Mutating a minibinder against the putative transcriptional regulatory protein pdtaR

The target is the putative transcriptional regulatory protein pdtaR from Palleronia abyssalis.

Target sequence: MQGKRILLVEDDTLIAMDIAMSLQDQGYTVSGPVRNEAEAFDLLTRETPDIAILDVHLGRDTDSFGIAKELRHRNIPLFFLTGYSEATIDVPDTLVGTTRLGKPVATKHLLRTIEAELAD

Starting binder sequence: SRARLAISILRRYGEKNPELQRKAKELFEKAKRAFERYLASRSPEDRAAFKKAKDELIDFLEDYEKEQNQ

Predicted starting complex, target first:
């Protein structure tokens, strides 16, 4: 699992840096982190991540579902991070079955989820 | 995590406190520059510098909240 490239999509930059440091401590390479769809699509023109971690919400009225659909089209594994109150959030039909982790997520649980998704 | 709590402090108090916003932004930009150096070098020294800059921001916000609750 070391050397794998992770795309992290999170609009809160301090949170994103904290997650990215934890992932790099475990030997992963973090692409981005990026904050929105435009940045994510720009990065995808230059890199192909091995897996993506997407916060469901990217601001007040924006979600990450457009990014998720593009990643699925490219056959890149992904999972969502959801807010505490978003455990039952309605995802588009094409994204049903995508793994979702509730925030706050323990580092151990995050790493196990990455490993599980990459093994598929 | 301490980072999540620190962000909530800034969100809660920042809109009505320009000095808090200015100082928090200063410390945030310092941490971001240190983070970018660490990403490029991957050196233990740059990792430690990033962690120190991040902790300085978090400590500032936590100390601010404690002063507000006195």
């Amino acid at each position: 699992m070391q050397g794998k490239r992770i795309l992290l999509v999170e609009d809160d930059t301090l949170i994103a840096m904290d997650i990215a440091m934890s992932l790099q401590d475990q030997g992963y390479t973090v692409s981005g982190p990026v904050r929105n769809e435009a940045e994510a699509f720009d990065l995808l023109t230059r890199e192909t991540p091995d897996i993506a971690i997407l916060d469901v919400h990217l601001g007040r009225d924006t979600d990450s579902f457009g990014i998720a659909k593009e990643l699925r089209h490219r056959n890149i594994p992904l999972f969502f991070l959801t807010g505490y109150s978003e455990a039952t959030i309605d995802v588009p039909d094409t994204l049903v079955g995508t793994t979702r982790l509730g925030k706050p997520v323990a580092t151990k649980h995050l790493l196990r989820t990455i490993e599980a998704e990459l093994a598929d | 995590s301490r980072a999540r709590l620190a962000i909530s402090i800034l969100r809660r108090y920042g809109e009505k406190n320009p000095e808090l916003q200015r100082k928090a932004k200063e410390l945030f930009e310092k941490a971001k520059r240190a983070f970018e150096r660490y990403l490029a070098s991957r050196s233990p020294e740059d990792r430690a510098a990033f962690k120190k800059a991040k902790d300085e921001l978090i400590d500032f916000l936590e100390d601010y909240e404690k002063e507000q609750n006195q």

All structures and effects here are computed predictions, with no laboratory measurement behind them.

Step 1 takes the starting binder as the template, meaning the best design so far, and puts methionine in place of Leu39. This helix 2 leucine only grazes the target's Gln24 and Gly32. Predicted binding is improved, and the mutation is kept. Methionine rests against target Gln24 and Val30, probably because its longer, flexible chain reaches a surface that branched leucine falls short of.

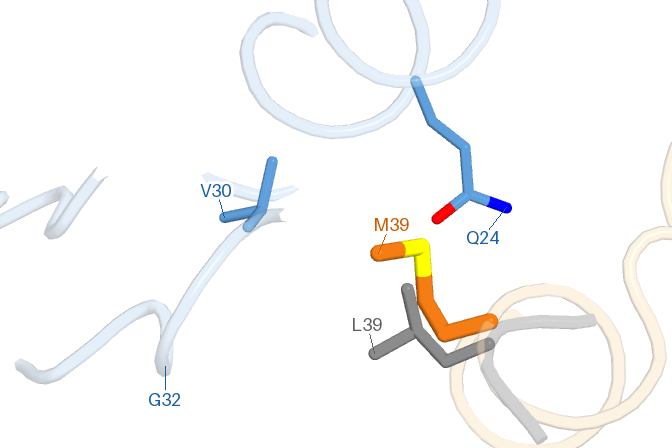
Methionine (orange) in place of Leu39 (gray), with target Gln24, Val30 and Gly32 (blue). Only one of the repeated predictions is pictured each time, with dashes for its possible hydrogen bonds; only those that persist from model to model count as bonds in the text.

Step 2 puts tyrosine in place of Arg4, a helix 1 residue in light contact with target Lys103 and Pro104. By the model, this design is far more likely to bind, and it becomes the template. The ring lies against target Ile15, Lys103 and Pro104. The binder's Ser1 and Ala3 also engage target Asp18, while its Met39 and Arg42 lose contacts with target Val30 and Thr29. An aromatic ring plausibly suits this largely nonpolar patch better than a positive charge beside a lysine.

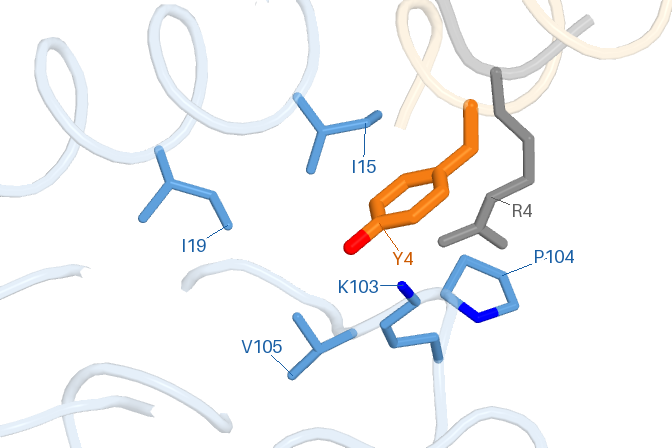
Tyrosine in place of Arg4, near target Ile15, Lys103 and Pro104.

Step 3 tries valine in place of Ile7, which sits on helix 1 against target Asp12, Leu14 and Ile15. Predicted binding improves, so valine joins the template. It touches the same residues, and the binder's Ala3 loses contact with target Leu14. A smaller side chain may fit more comfortably, but the contacts alone don't explain the gain.

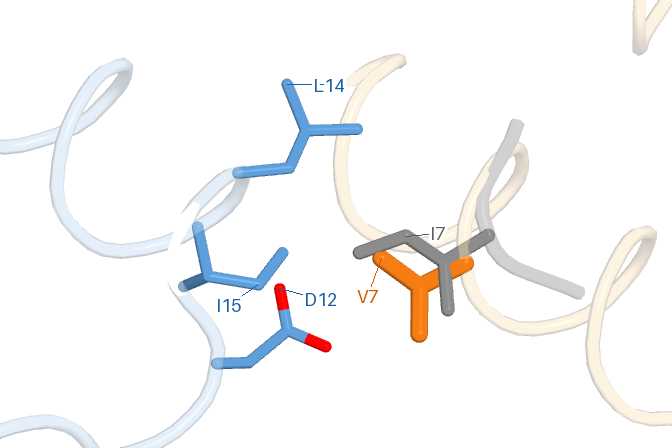
Valine in place of Ile7, beside target Asp12, Leu14 and Ile15.

Step 4 combines leucine in place of Ala3, threonine in place of Arg42 and isoleucine in place of Arg47. Ala3 on helix 1 touches target Asp18, and Arg42 in a loop touches target Gln24. Arg47 on helix 3 meets the target at Met21 and through a salt bridge to Asp25. Predicted binding is greatly reduced, and the template stands. Leucine adds target Leu14 and Ile15, but threonine makes no lasting contact, isoleucine keeps only target Met21, and the binder's Ser1 loses its hydrogen bond. The missing salt bridge is a reasonable suspect, though no mutation is isolated.

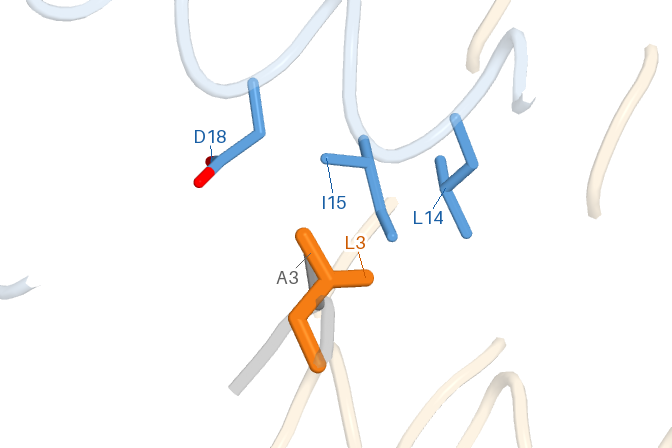
Leucine in place of Ala3, with target Leu14, Ile15 and Asp18.

Step 5 places leucine in place of Ala6 on helix 1, where alanine just brushes target Leu14. The model makes this variant much less likely to bind, and it is dropped. Leucine does press against target Leu14, so the contacts offer no clear explanation; there may be too little room for it.

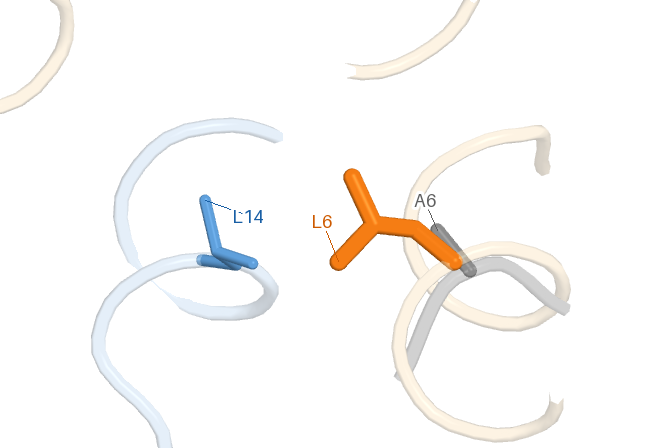
Leucine in place of Ala6, next to target Leu14.

Step 6 alters helix 1 with methionine in place of Ala3, phenylalanine in place of Tyr4 and lysine in place of Val7. On the target, the alanine touches Asp18, the tyrosine Ile15, Lys103 and Pro104, and the valine Asp12, Leu14 and Ile15. Predicted binding falls sharply, and none is kept. Methionine shifts to target Leu14, phenylalanine trades target Pro104 for Tyr84, and lysine forms a salt bridge with target Asp12 but leaves Leu14 and Ile15. The charge pair may not repay the lost nonpolar packing, although any of the mutations could be responsible.

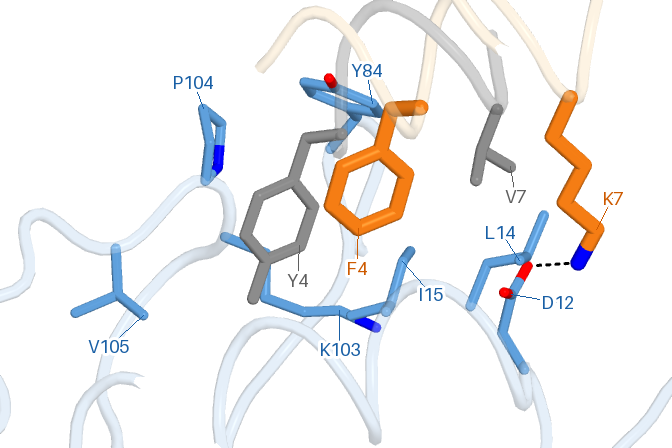
Phenylalanine in place of Tyr4 and lysine in place of Val7, with target Asp12, Leu14, Ile15, Tyr84, Lys103 and Pro104.

Step 7 puts tyrosine in place of Phe35, whose ring extends from helix 2 onto target Met17, Ala20 and Pro33. Predicted binding is reduced, so phenylalanine stays. The neighbors are the same, which suggests that the added hydroxyl pays a price for leaving water in this nonpolar spot.

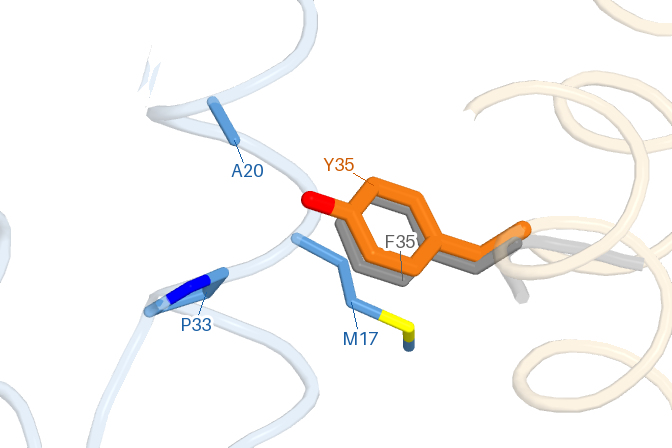
Tyrosine in place of Phe35, among target Met17, Ala20 and Pro33.

Step 8 tests tryptophan in place of Phe50, a helix 3 residue lying on target Met17 and Met21. The result is far less likely to bind, by the model, and is set aside. Tryptophan keeps both methionines, but the binder's Met39 comes off target Gln24 and its Lys54 off target Leu14. The larger ring may nudge the surfaces apart.

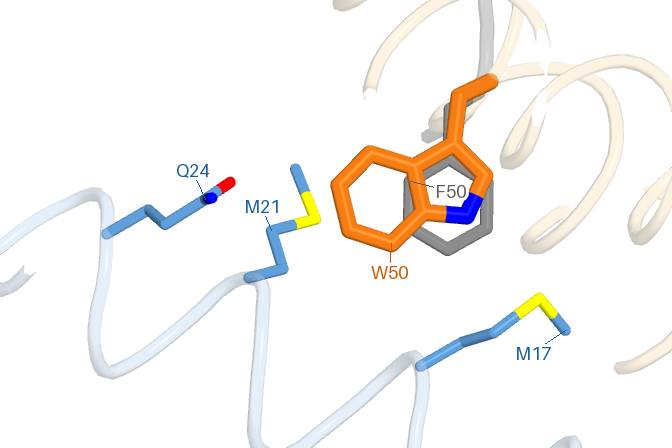
Tryptophan in place of Phe50, with target Met17, Met21 and Gln24.

Step 9 has serine in place of Tyr4, the ring that covers target Ile15, Lys103 and Pro104. There is a large reduction in predicted binding, and the template keeps tyrosine. Serine hardly reaches target Ile15 and Pro104, and the binder's Ser1 loses its hydrogen bond to target Asp18. A hydroxyl on a short side chain is apparently no substitute for the ring's surface.

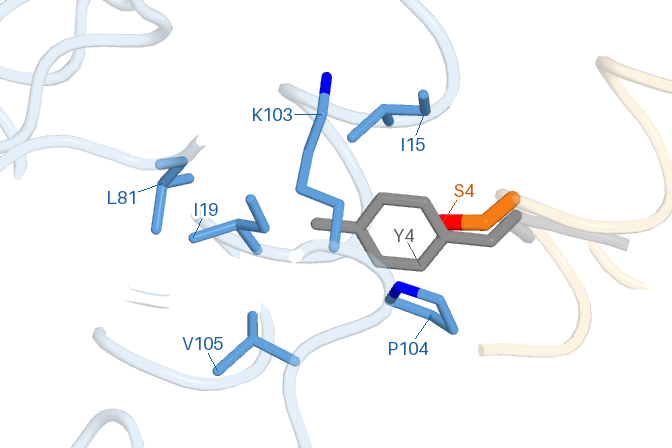
Serine in place of Tyr4, near target Ile15, Lys103 and Pro104.

Step 10 puts valine in place of Ala3, which rests on target Asp18. Predicted binding is essentially unchanged, and so the template stays. Valine adds target Leu14, and the binder's Tyr38, Met39 and Arg42 pick up contacts, while its Ser1 loses the hydrogen bond and its Lys54 leaves target Leu14. The gains and losses may cancel, or each may matter little.

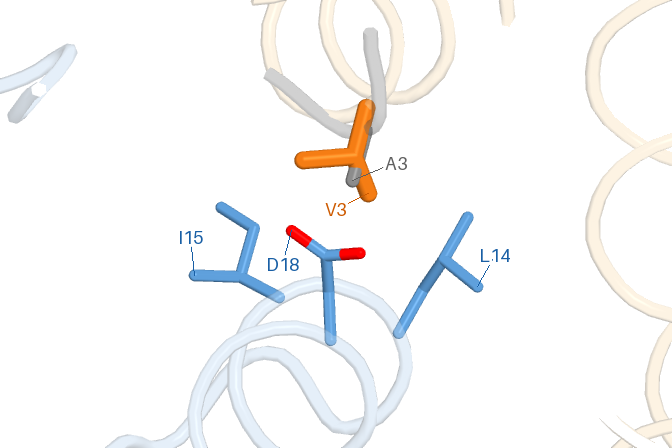
Valine in place of Ala3, beside target Leu14, Ile15 and Asp18.

Step 11 tries tyrosine in place of Phe50, the ring against target Met17 and Met21. The model rates binding as much less likely, and the mutation is discarded. Both methionine contacts persist, though the binder's Lys54 slips off target Leu14. Taken with the tryptophan result, this suggests a site that accepts neither extra size nor a polar group on the ring.

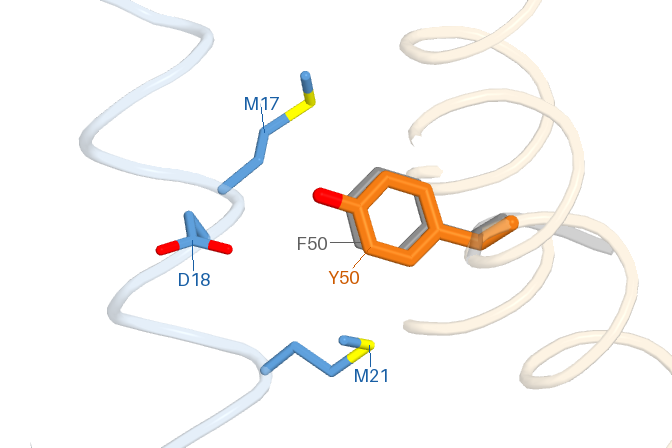
Tyrosine in place of Phe50, with target Met17, Asp18 and Met21.

Step 12 introduces leucine in place of Ala31, a helix 2 residue that scarcely meets target Met17. Predicted binding is reduced, so alanine remains. Leucine makes fuller contact with that methionine, but the binder loses Tyr38's hydrogen bond to target Gln24 and Lys54's contact with target Leu14. As at binder position 6, added bulk may disturb an already close fit.

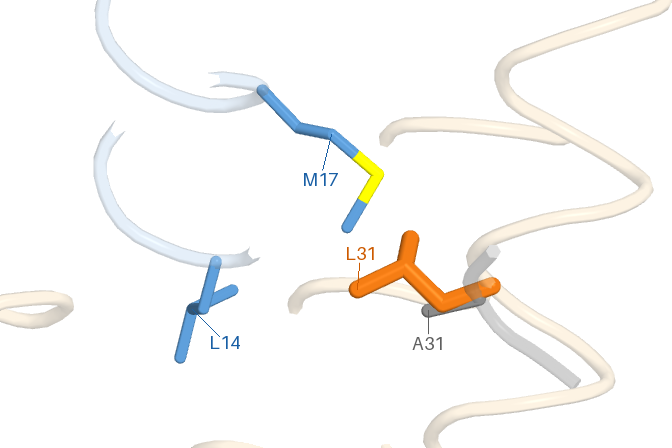
Leucine in place of Ala31, near target Leu14 and Met17.

Step 13 puts proline in place of Ala3, next to target Asp18. By the model, the variant is about as likely to bind as the template, which is retained. Proline holds the same contact, the binder's Tyr38 settles against target Gln24, and its Ser1 loses the hydrogen bond. Proline is often tolerated in the first turn of a helix, which probably applies here.

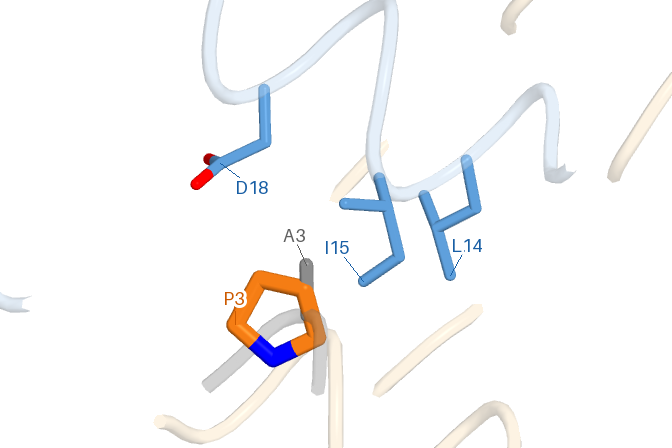
Proline in place of Ala3, with target Leu14, Ile15 and Asp18.

Step 14 uses glutamine in place of Tyr38, which hydrogen bonds from helix 2 to target Gln24. Predicted binding stays about level, and the mutation is not adopted. Glutamine bonds to the same partner, although the binder's Met39 loses touch with it. The aromatic ring seems dispensable here.

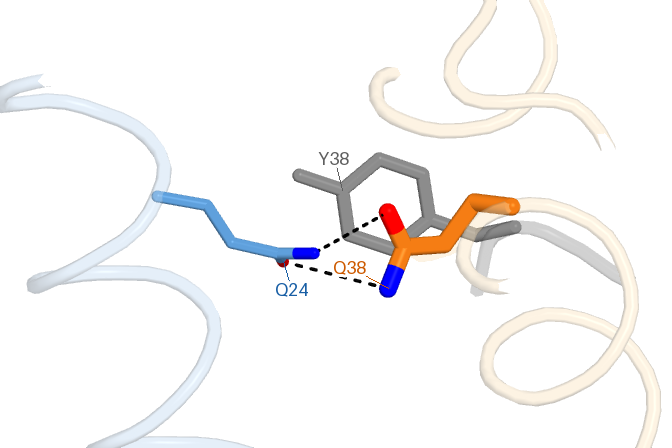
Glutamine in place of Tyr38, facing target Gln24.

Step 15 puts aspartate in place of Ser1, the binder's N-terminal residue, which hydrogen bonds to target Asp18. Predicted binding drops steeply, and serine stays. The new carboxylate lies close to that of target Asp18. Since steps 10 and 13 lose the hydrogen bond at little cost, repulsion between the negative charges is the likelier cause.

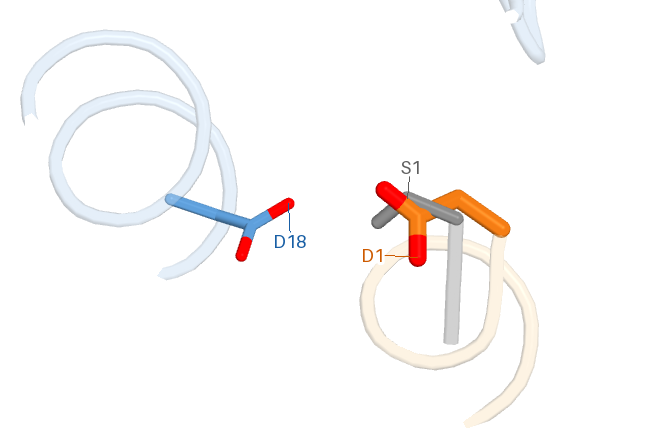
Aspartate in place of Ser1, beside target Asp18.

Step 16 tests arginine in place of Glu19, a helix 2 residue with no consistent contact with the target. The model sees little difference in the chance of binding, and the template carries on. Arginine also stays clear of the target, which probably explains why the charge reversal is tolerated. Elsewhere, the binder's Arg42 gains a hydrogen bond to target Gln24.

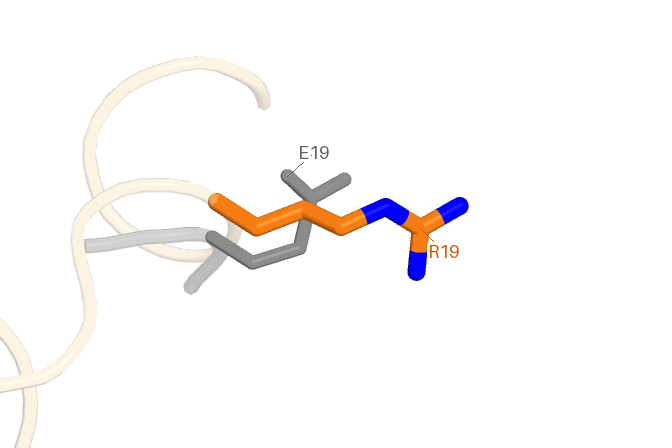
Arginine in place of Glu19, with no target residue near enough to show.

Step 17 combines glutamate in place of Tyr4, leucine in place of Lys32 and isoleucine in place of Tyr38. Tyr4 lies on target Ile15, Lys103 and Pro104, Lys32 on helix 2 skims target Met17, and Tyr38 hydrogen bonds to target Gln24. Predicted binding is greatly reduced, and the set is rejected. The model cannot place the binder reliably, so there are no new contacts to read. Step 9 makes loss of the Tyr4 ring a plausible cause, but the other mutations may contribute.

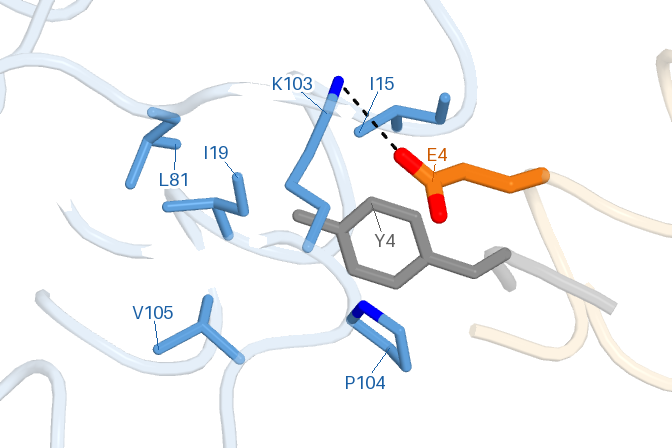
Glutamate in place of Tyr4, with target Ile15, Lys103 and Pro104.

Step 18 brings valine in place of Ala3 together with tyrosine in place of Lys51 and valine in place of Gln68, both on helix 3. Ala3 touches target Asp18, Lys51 touches target Met21, and Gln68 has no stable partner on the target. This design is more likely to bind, by the model, and becomes the template. The binder's Val3 spans target Leu14, Ile15 and Asp18, its Tyr51 keeps target Met21 and adds a hydrogen bond to Asp25, and its Val68 stays off the interface. Binder Phe35 also reaches target Met21, while binder Val7 and Lys54 leave target Leu14 and binder Tyr38 loses its hydrogen bond. With Val3 neutral alone, Tyr51 is a tempting explanation, but no variant isolates it.

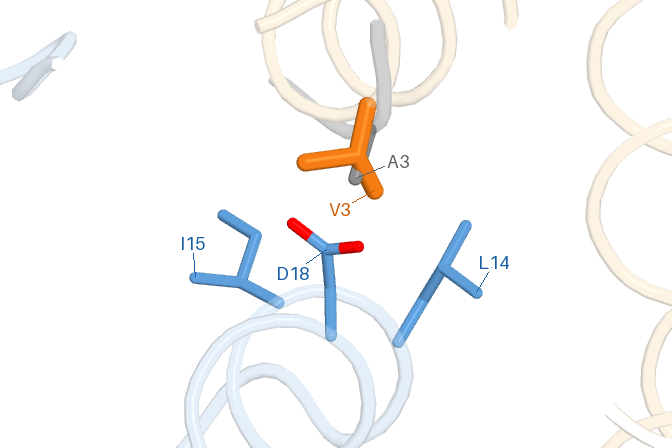
Valine in place of Ala3, near target Leu14, Ile15 and Asp18.

Step 19 puts valine in place of Phe35, which now contacts target Met17, Ala20, Met21 and Pro33. Predicted binding is much reduced, and phenylalanine is retained. No trustworthy bound arrangement emerges. Valine is probably too short to cover this nonpolar patch, and it is also less favorable within a helix.

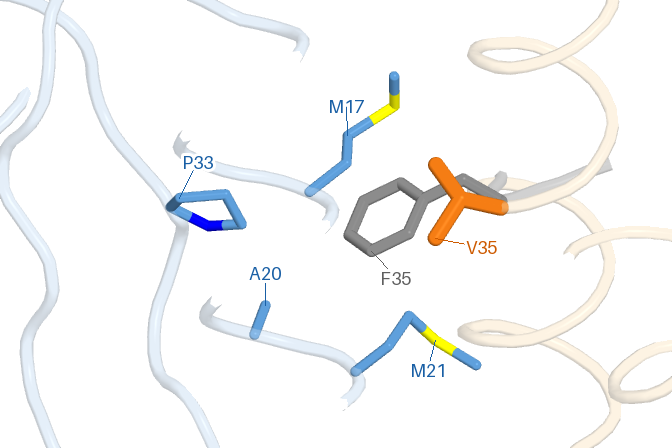
Valine in place of Phe35, overlaid on the template's pose, with target Met17, Ala20, Met21 and Pro33.

The best design overall comes from step 18 and carries the new residues Val3, Tyr4, Val7, Met39, Tyr51 and Val68. By the model, it is far more likely to bind than the starting binder, and its interface is predicted with confidence.

Final binder sequence: SRVYLAVSILRRYGEKNPELQRKAKELFEKAKRAFERYMASRSPEDRAAFYKAKDELIDFLEDYEKEVNQ

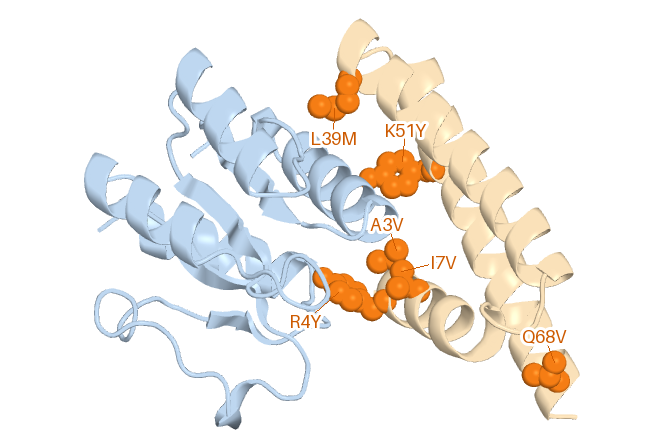
The final complex, with the target pale blue, the binder pale orange and the mutated side chains as orange spheres.

The predictions favor a binder that closely covers the nonpolar face of the target helix bearing Leu14, Ile15, Met17, Ala20 and Met21. Binder positions 35 and 50 do best with phenylalanine among the residues tried, and the binder's Phe28 and Leu57 pack alongside them, though neither is tested. Position 4 favors tyrosine reaching toward target Lys103 and Pro104, position 7 a compact valine, and position 39 methionine over leucine. Around this core, the target's acidic residues meet positive charges or hydrogen bond donors: binder Lys54 and Ser1 at target Asp18, and binder Arg47 and Tyr51 at target Asp25. Binder positions 3, 19 and 38 allow some variation.

The predictions weigh against a negative charge beside target Asp18, small replacements for the rings at binder positions 4 and 35, tyrosine at 35 or 50, tryptophan at 50, and leucine in place of Ala6 or Ala31. On this surface, a side chain of fitting size and polarity appears to count for more than extra contact.